Antibody Fv design against a Citrobacter LysR-type protein

The target is an HTH lysR-type domain-containing protein from the Citrobacter freundii complex: MKDINFDFKQLQAFLAVIDTGSFTAAARKLNVTQSSISQQVANLEVGLNTALVNRSQRPIQMTIAGQALYPLGKKLLITVFTCKNISMQ

The starting Fv, whose residues are marked HC (heavy) or LC (light) and numbered sequentially along each chain, is: VH: EVQLQQSGAELARPGASVKLSCKASGYTFTKHFMQWVKQRPGQGLEWIGAIILVFNFIRYIQNFKGKATLTADKSSSTAYMQLSSLASEDSAVYYCARLHQSLKSSAMDYWGQGTSVTVSS VL: DIVMTQSPASLSMAIGEKVTIRCITSTDVGTFLNWYQQKPGEPPKLLISEAKKLQPGVPSRFSSSGYGTDFVFTIENMLSEDVADYYCLQLLVLPATFGGGTKLEIK

Predicted structure:
């Protein structure tokens, strides 16, 4: 199996940037600095060796790879939350 | 060596459907998007859509929603495009092309030879 | 959609002359701009990716420069084998969009 070159925090940062349309709003949503969110998305892009966002546009737009990753990333996040909530009763 | 081999020319009547194929070899089929491009005689290039099977990702330009249907078969490394409700404006050469991506680049680096579709009454 | 304005639409050049083709994008595409050559009866061939990166096997007389919205494609010392249609393409965002093309002929 190939090594995984990114982590869940990086994926969460990407999803938050897309969902809010900006790095600043994503940083606020996740309670971290804007520079931290920017670094997490950049690290994800390096780990995948592909651009995921177009930073020169407002709101932030996705590349083709970003559009392919987004729905799978959302499903993964929902699955994790579902597993964590199994014993909340 | 990367090769994209497309199916042979199609002659069809108005209202019919055709299914074009693009067989990939020389690379890992599932690691690359496959794209489709239309070119009417003497005209420029028009992007139709893209598919990548492992992400269950399919996208079309608005003009081709309902006209084109993209599918792929991992086991045969073959991408397909079905064109439905054919009309004279669908007469064109159709290309498949592989997408190559990096941090600073996104390009159609290899193309199939093209499939001619002729719609005549 | 990102509009690609390619000029000129056609160009007649003598062998040995310098060919210049321009591509203007409606939105900043960074380095995500490609150049293709298409000879009659053939599929398009990628010549340049990443705005300026020459593909393997492409002669050094071909080059491109630019970033963002304004790109220039150049053939130094045109040869008869360079007679073709040329297209720019942005593939930063979907839908992918091509320039209108430039038909290059020998004078």
């Amino acid at each position: 199996m190939k090594d995984i070159n990114f982590d869940f925090k990086q994926l969460q940062a990407f999803l938050a940037v897309i969902d809010t349309g900006s790095f600043t709003a994503a940083a606020r949503k996740l309670n971290v600095t804007q520079s931290s969110i920017s670094q997490q998305v950049a690290n994800l892009e390096v780990g995948l060796n592909t651009a995921l966002v177009n930073r020169s546009q407002r709101p932030i737009q996705m590349t083709i790879a970003g559009q392919a990753l987004y729905p799978l990333g959302k499903k993964l996040l929902i699955t994790v939350f579902t597993c964590k909530n199994i014993s909340m009763q | 060596e990367v090769q994209l081999q497309q199916s042979g020319a199609e002659l069809a009547r108005p209202g019919a459907s055709v299914k074009l194929s693009c067989k990939a070899s020389g690379y890992t089929f599932t690691k690359h998007f496959m794209q489709w491009v239309k070119q009417r005689p003497g005209q420029g290039l028009e992007w139709i859509g893209a598919i990548i099977l492992v992400f269950n990702f399919i996208r079309y330009i608005q003009n081709f929603k309902g006209k084109a249907t993209l599918t792929a078969d991992k086991s045969s490394s073959t991408a397909y495009m079905q064109l439905s409700s054919l009309a004279s404006e669908d007469s064109a050469v159709y290309y498949c092309a592989r997408l190559h991506q990096s941090l600073k680049s996104s390009a159609m680096d290899y193309w199939g030879q093209g499939t001619s579709v002729t719609v005549s009454s | 959609d990102i509009v690609m304005t390619q000029s000129p639409a056609s160009l007649s050049m003598a062998i040995g002359e310098k060919v210049t083709i321009r591509c203007i994008t409606s939105t900043d595409v960074g380095t995500f701009l490609n150049w293709y050559q298409q000879k009659p009866g053939e599929p398009p061939k990628l010549l340049i990716s990443e705005a300026k990166k020459l593909q393997p096997g492409v002669p050094s007389r071909f080059s491109s420069s630019g970033y963002g919205t304004d790109f220039v494609f150049t053939i130094e010392n045109m040869l008869s084998e360079d007679v073709a249609d040329y297209y720019c393409l942005q593939l930063l965002v979907l839908p992918a969009t091509f320039g209108g093309g430039t038909k290059l002929e020998i004078k």

All structures and effects on binding here are a prediction model's guesses, presumably reasonable ones, and none has been measured.

1. HC F55→W enlarges a CDR-H2 ring that rests on the target's helical residues A68 and L72. The replacement is predicted to be harmless but no better, so the starting design remains the parent. Tryptophan keeps those contacts and reaches target A65, which suggests room for a bigger ring but little reward for size alone.

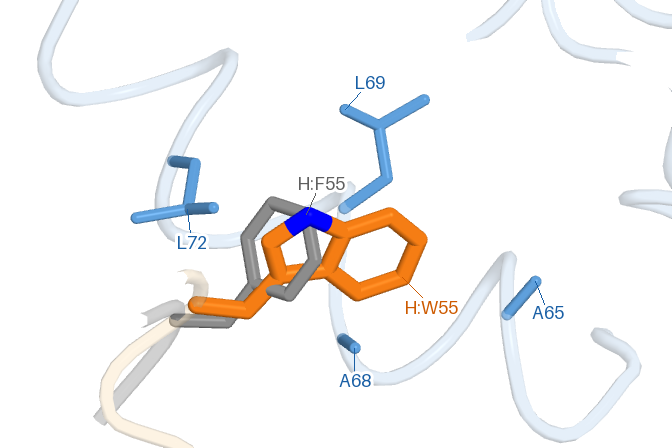
HC F55→W, with the old side chain gray, the new one orange, and target A65, A68, L69 and L72 blue. Here and below, any dashes link polar atoms that lie close in one sampled model; the text goes by what most predictions agree on, which may be fewer bonds.

2. HC R59→S removes a long, charged CDR-H2 side chain that only grazes target Q67. The mutant ranks about level with the parent and is not kept. Serine grazes Q67 too, and despite some added contacts elsewhere, the position seems to matter little.

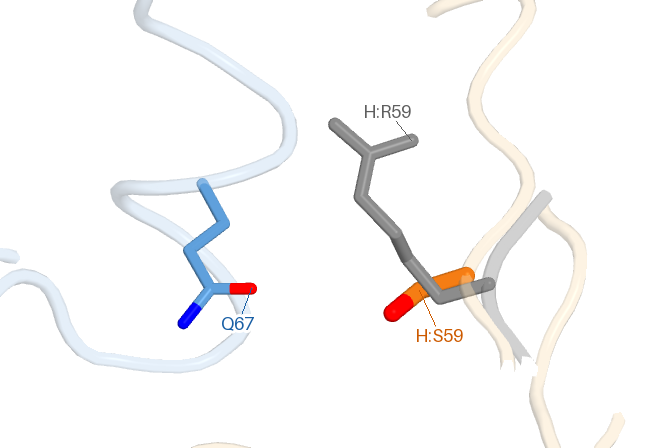
HC R59→S beside target Q67.

3. HC L103→N, LC F32→Y, LC L92→Y and LC L94→K change hydrophobic residues that lie against target E45 and V46, A51, N54 and I64, respectively. This mutant ranks worse and is dropped. It has no reliably modelled pose. Making so much of the contact surface more polar may be the cost, but no single replacement can be blamed.

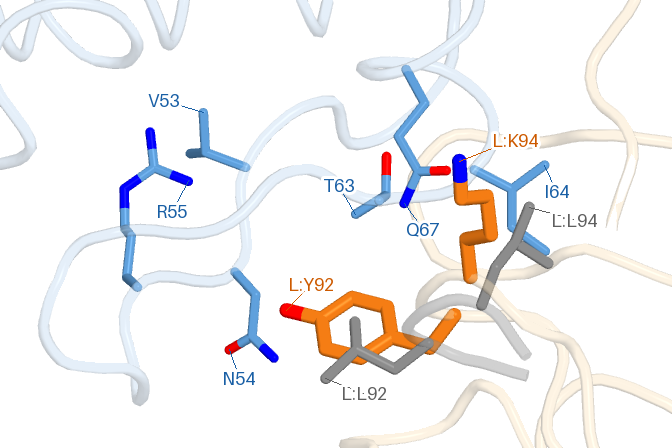
LC L92→Y and LC L94→K with target V53, N54, R55, T63, I64 and Q67.

4. HC F57→L and HC R59→Y come with HC L103→Q and LC F32→L. In the parent, HC F57 covers target Q67 and A68, HC R59 brushes Q67, HC L103 meets E45 and V46, and LC F32 meets A51. The ranking hardly moves, and the parent stays. The Fv shifts, however: HC Q103 hydrogen-bonds to target E45 and, backbone to backbone, to R55, while LC L32 meets Q57 and HC L57 only skims the helix. New polar contacts may offset the lost aromatic packing.

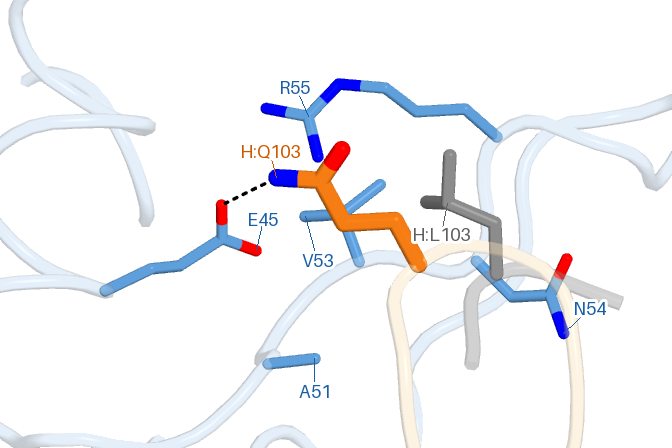
HC L103→Q with target E45, A51, V53, N54 and R55, the parent overlaid on the new pose.

5. HC F33→W, HC F55→L, HC F57→M and LC T27→D alter the rings covering target I64, Q67, A68 and L72, plus a CDR-L1 threonine against Q57. Together they are predicted to be harmful and are discarded. No dependable pose emerges, so it is only a guess that the helix misses the flat CDR-H2 rings or that tryptophan crowds I64.

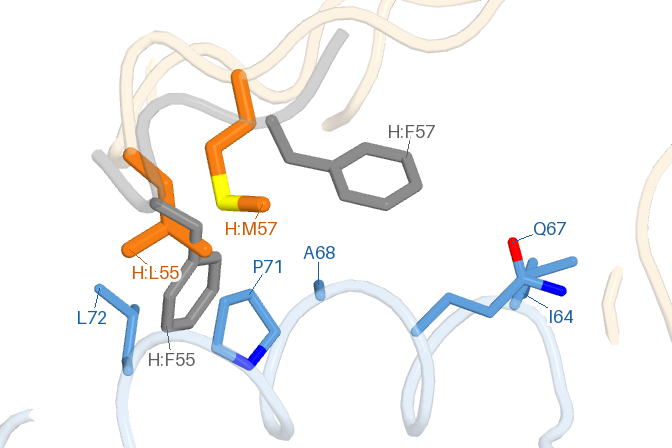
HC F57→M and HC F55→L with target I64, Q67, A68, P71 and L72.

6. HC Q101→E, in CDR-H3, is paired with LC V93→N, in CDR-L3. The glutamine lightly touches target N49, T50, I64 and A65, and the valine just reaches M62. The pair ranks worse, leaving the parent in place. With the pose uncertain, contacts cannot explain this, though partly burying a new charge could be costly.

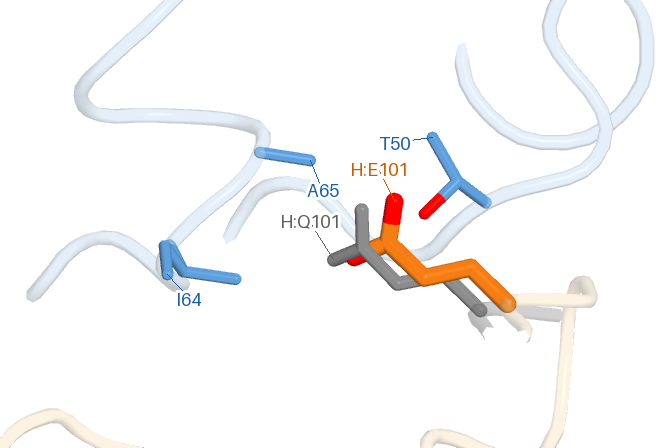
HC Q101→E near target T50, I64 and A65.

7. LC L94→Y puts a ring where a CDR-L3 leucine leans on target I64. It is predicted to be helpful, and the mutant becomes the parent. Tyrosine still covers I64 and adds a backbone hydrogen bond to target Q67. Nearby, LC L91 now meets I64, and LC L92 pairs its backbone with that of I64, so the whole loop probably sits more snugly.

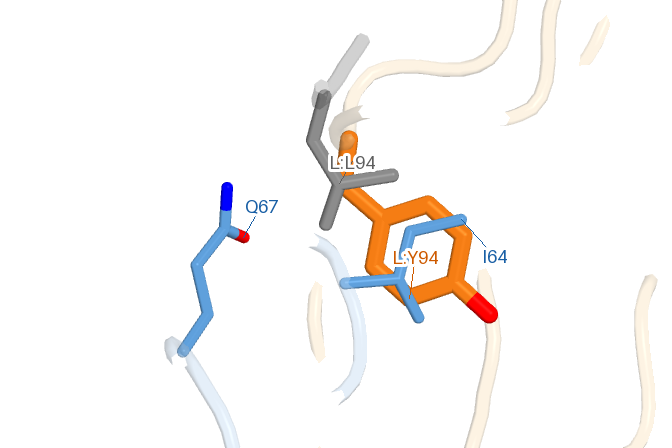
LC L94→Y with target I64 and Q67.

8. HC F33→M, HC R59→Y, HC S102→T and HC L103→T are combined. The phenylalanine contacts target I64 and A68, and the leucine spans E45, V46, N49 and T50, while the arginine skims Q67 and the serine N49 to A51. The mutant ranks far worse and is set aside. It cannot be placed on the target with confidence, and disturbed packing at HC 33 and HC 103 is a plausible cause.

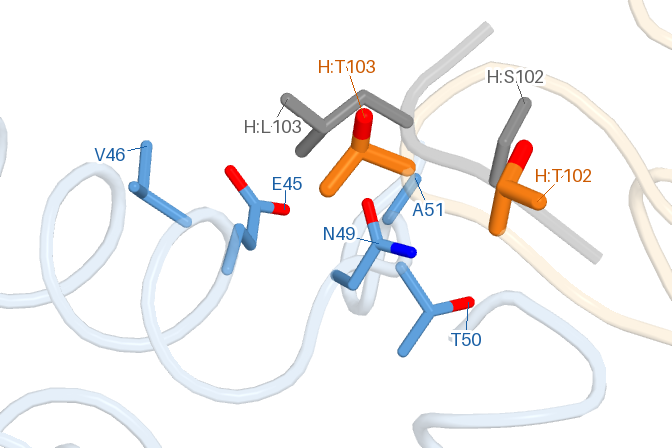
HC L103→T and HC S102→T with target E45, V46, N49, T50 and A51.

9. LC L92→I and LC V93→S change neighbours in CDR-L3. The leucine lies on target N54 and makes the backbone bond with I64, while the valine brushes M62, T63, I64 and Q67. This pair ranks better and is carried forward. Both positions keep their contacts, and LC D28 gains a backbone hydrogen bond to target N54. A subtle reseating of the loops may be responsible, although the contacts explain little.

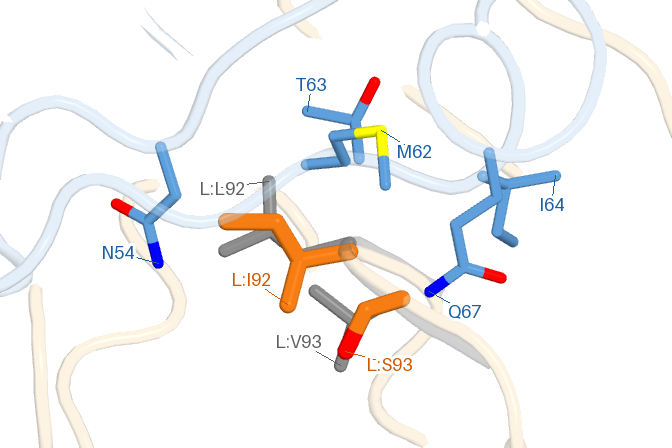
LC L92→I and LC V93→S with target N54, M62, T63, I64 and Q67.

10. HC V54→T and HC L103→Y replace a valine at the fringe of target L72 and the leucine over E45, V46, N49 and T50. The combination is predicted to be very harmful, and neither is kept. Threonine finds no stable contact. Tyrosine gains a backbone bond with target N49 but loses V46, hinting that this hydrogen bond is a poor trade for leucine's hydrophobic fit.

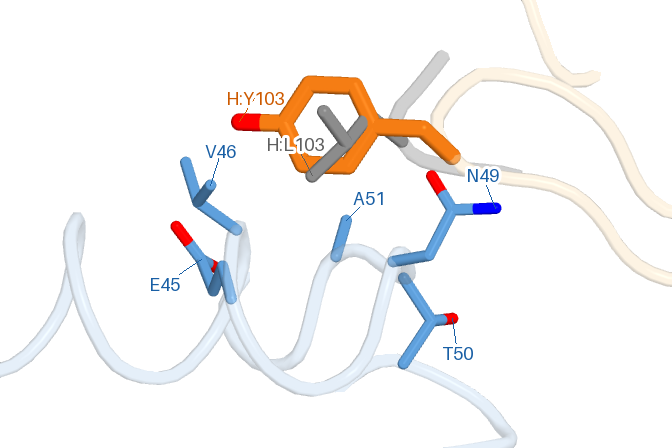
HC L103→Y with target E45, V46, N49, T50 and A51.

11. HC V54→Q, HC F55→W and HC F57→Y rework CDR-H2, alongside LC T27→Q. The valine grazes target L72, the phenylalanines cover Q67, A68, L69 and L72, and the threonine sits on Q57. Ranking better, this mutant takes over as parent. HC W55 extends to target L48 and HC Y57 to P71, whereas the glutamines touch little. Broader aromatic coverage is a likely reason, but HC F55→W alone was neutral earlier, so it cannot simply take the credit.

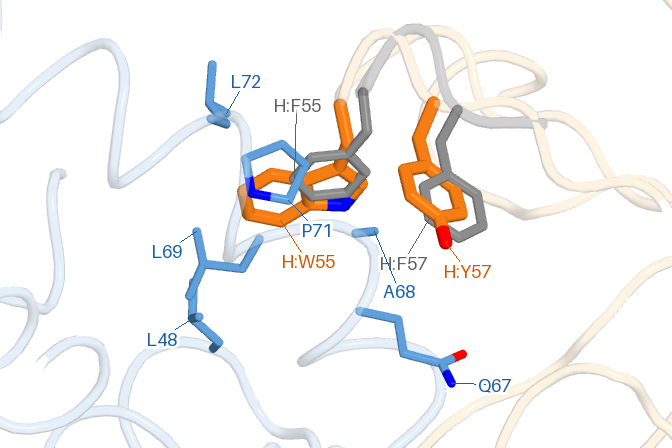
HC F55→W and HC F57→Y with target L48, Q67, A68, L69, P71 and L72.

12. HC H100→Y and HC S105→T, at CDR-H3 positions without lasting target contact, accompany LC D28→E and LC S93→T. The aspartate hydrogen-bonds to target N54 and S56, and LC S93 sits loosely beside M62 to I64 and Q67. The set is predicted to be helpful and joins the parent. LC T93 presses against target Q61 and hydrogen-bonds to Q67 and the M62 backbone, while LC Q27 gains a bond to Q61. LC E28 still touches S56 but loses that hydrogen bond. Threonine's branched side chain may hold its hydroxyl in place, though its effect is not isolated.

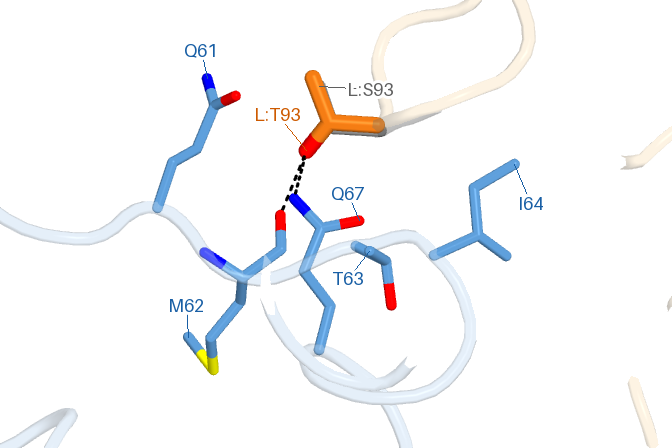
LC S93→T with target Q61, M62, T63, I64 and Q67.

13. LC F32→P removes a CDR-L1 ring that by now only brushes target A51. The mutant ranks worse and is not retained. Proline makes no lasting contact, LC Q27 and LC T93 lose interactions with target Q61, and LC E28 loses its bond to N54. Proline's constrained backbone probably disturbs the surrounding loops.

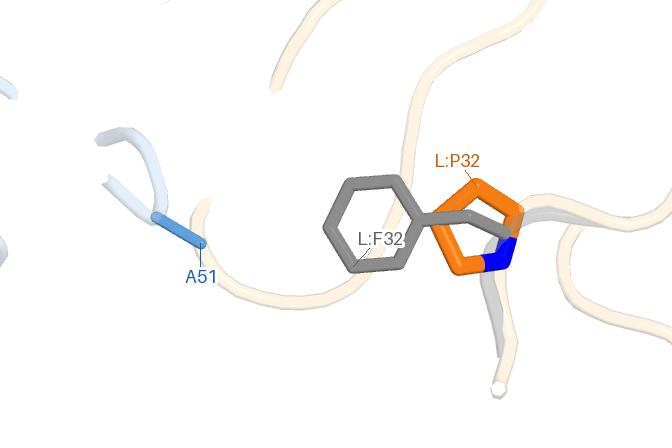
LC F32→P beside target A51.

14. HC Y57→M and HC L103→H exchange the ring on target Q67 and A68 and the leucine across E45, V46, N49 and T50. The result ranks far worse, so the parent stands. Methionine preserves the ring's contacts, but histidine gives up E45 and V46 while hydrogen-bonding to N49. That lost packing is the likelier cause, although contacts with target L69 and Q61 also slip.

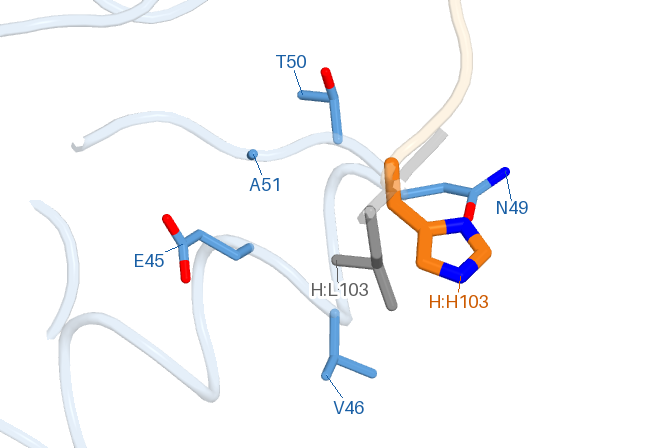
HC L103→H with target E45, V46, N49, T50 and A51.

15. HC L103→G strips the side chain from that same patch, together with LC E28→D, LC I92→H and LC Y94→L. The old LC residues engage target N54, S56, T63, I64 and Q67. These replacements are predicted to be strongly harmful and are rejected. The Fv moves, with LC H92 hydrogen-bonding to target N54, Q57, Q61 and Q67, and LC D28 to Q57. The new bonds apparently cannot repay the lost packing at HC 103 and the lost backbone pairing with target I64.

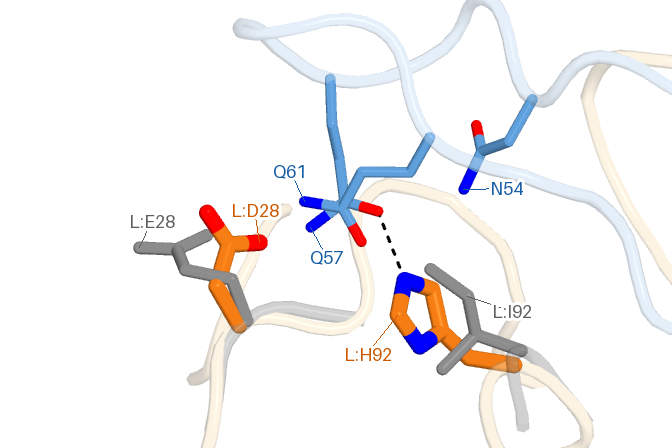
LC I92→H and LC E28→D with target N54, Q57 and Q61, the parent overlaid on the new pose.

The best design is mutant 12, which includes the replacements from mutants 7, 9 and 11. It ranks far better than the start and has a confidently predicted interface: VH: EVQLQQSGAELARPGASVKLSCKASGYTFTKHFMQWVKQRPGQGLEWIGAIILQWNYIRYIQNFKGKATLTADKSSSTAYMQLSSLASEDSAVYYCARLYQSLKTSAMDYWGQGTSVTVSS VL: DIVMTQSPASLSMAIGEKVTIRCITSQEVGTFLNWYQQKPGEPPKLLISEAKKLQPGVPSRFSSSGYGTDFVFTIENMLSEDVADYYCLQLITYPATFGGGTKLEIK

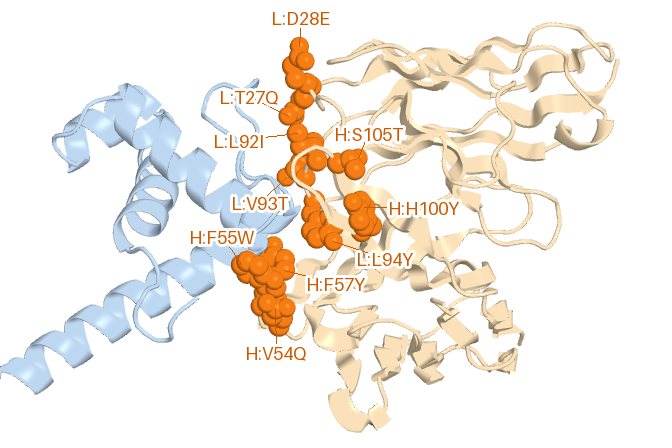
The whole final complex, with the target pale blue, the Fv pale orange and side chains that differ from the start as orange spheres.

The predictions favor a hydrophobic cluster around target I64, supplied by HC F33, HC L99, LC L91 and LC Y94. That tyrosine is the only replacement predicted to help on its own. Along the target helix from Q67 to L72, they favor large aromatics such as HC W55 and HC Y57. The target loop from N54 to T63 suits a mix of packing and hydrogen bonds: LC I92 with its backbone paired to neighbouring I64, a small hydroxyl side chain such as LC T93, and polar LC Q27 and LC E28.

Leucine is favored at HC 103, over target E45, V46, N49 and T50. It is never replaced alone, but every mutant lacking it ranks worse, except the glutamine mutant that draws level in a shifted pose. The predictions also argue against proline at LC 32 and, less directly, against replacing HC F33, putting methionine at HC 57 or adding a negative charge at HC 101. Extra hydrogen bonds appear to pay only when the hydrophobic packing survives.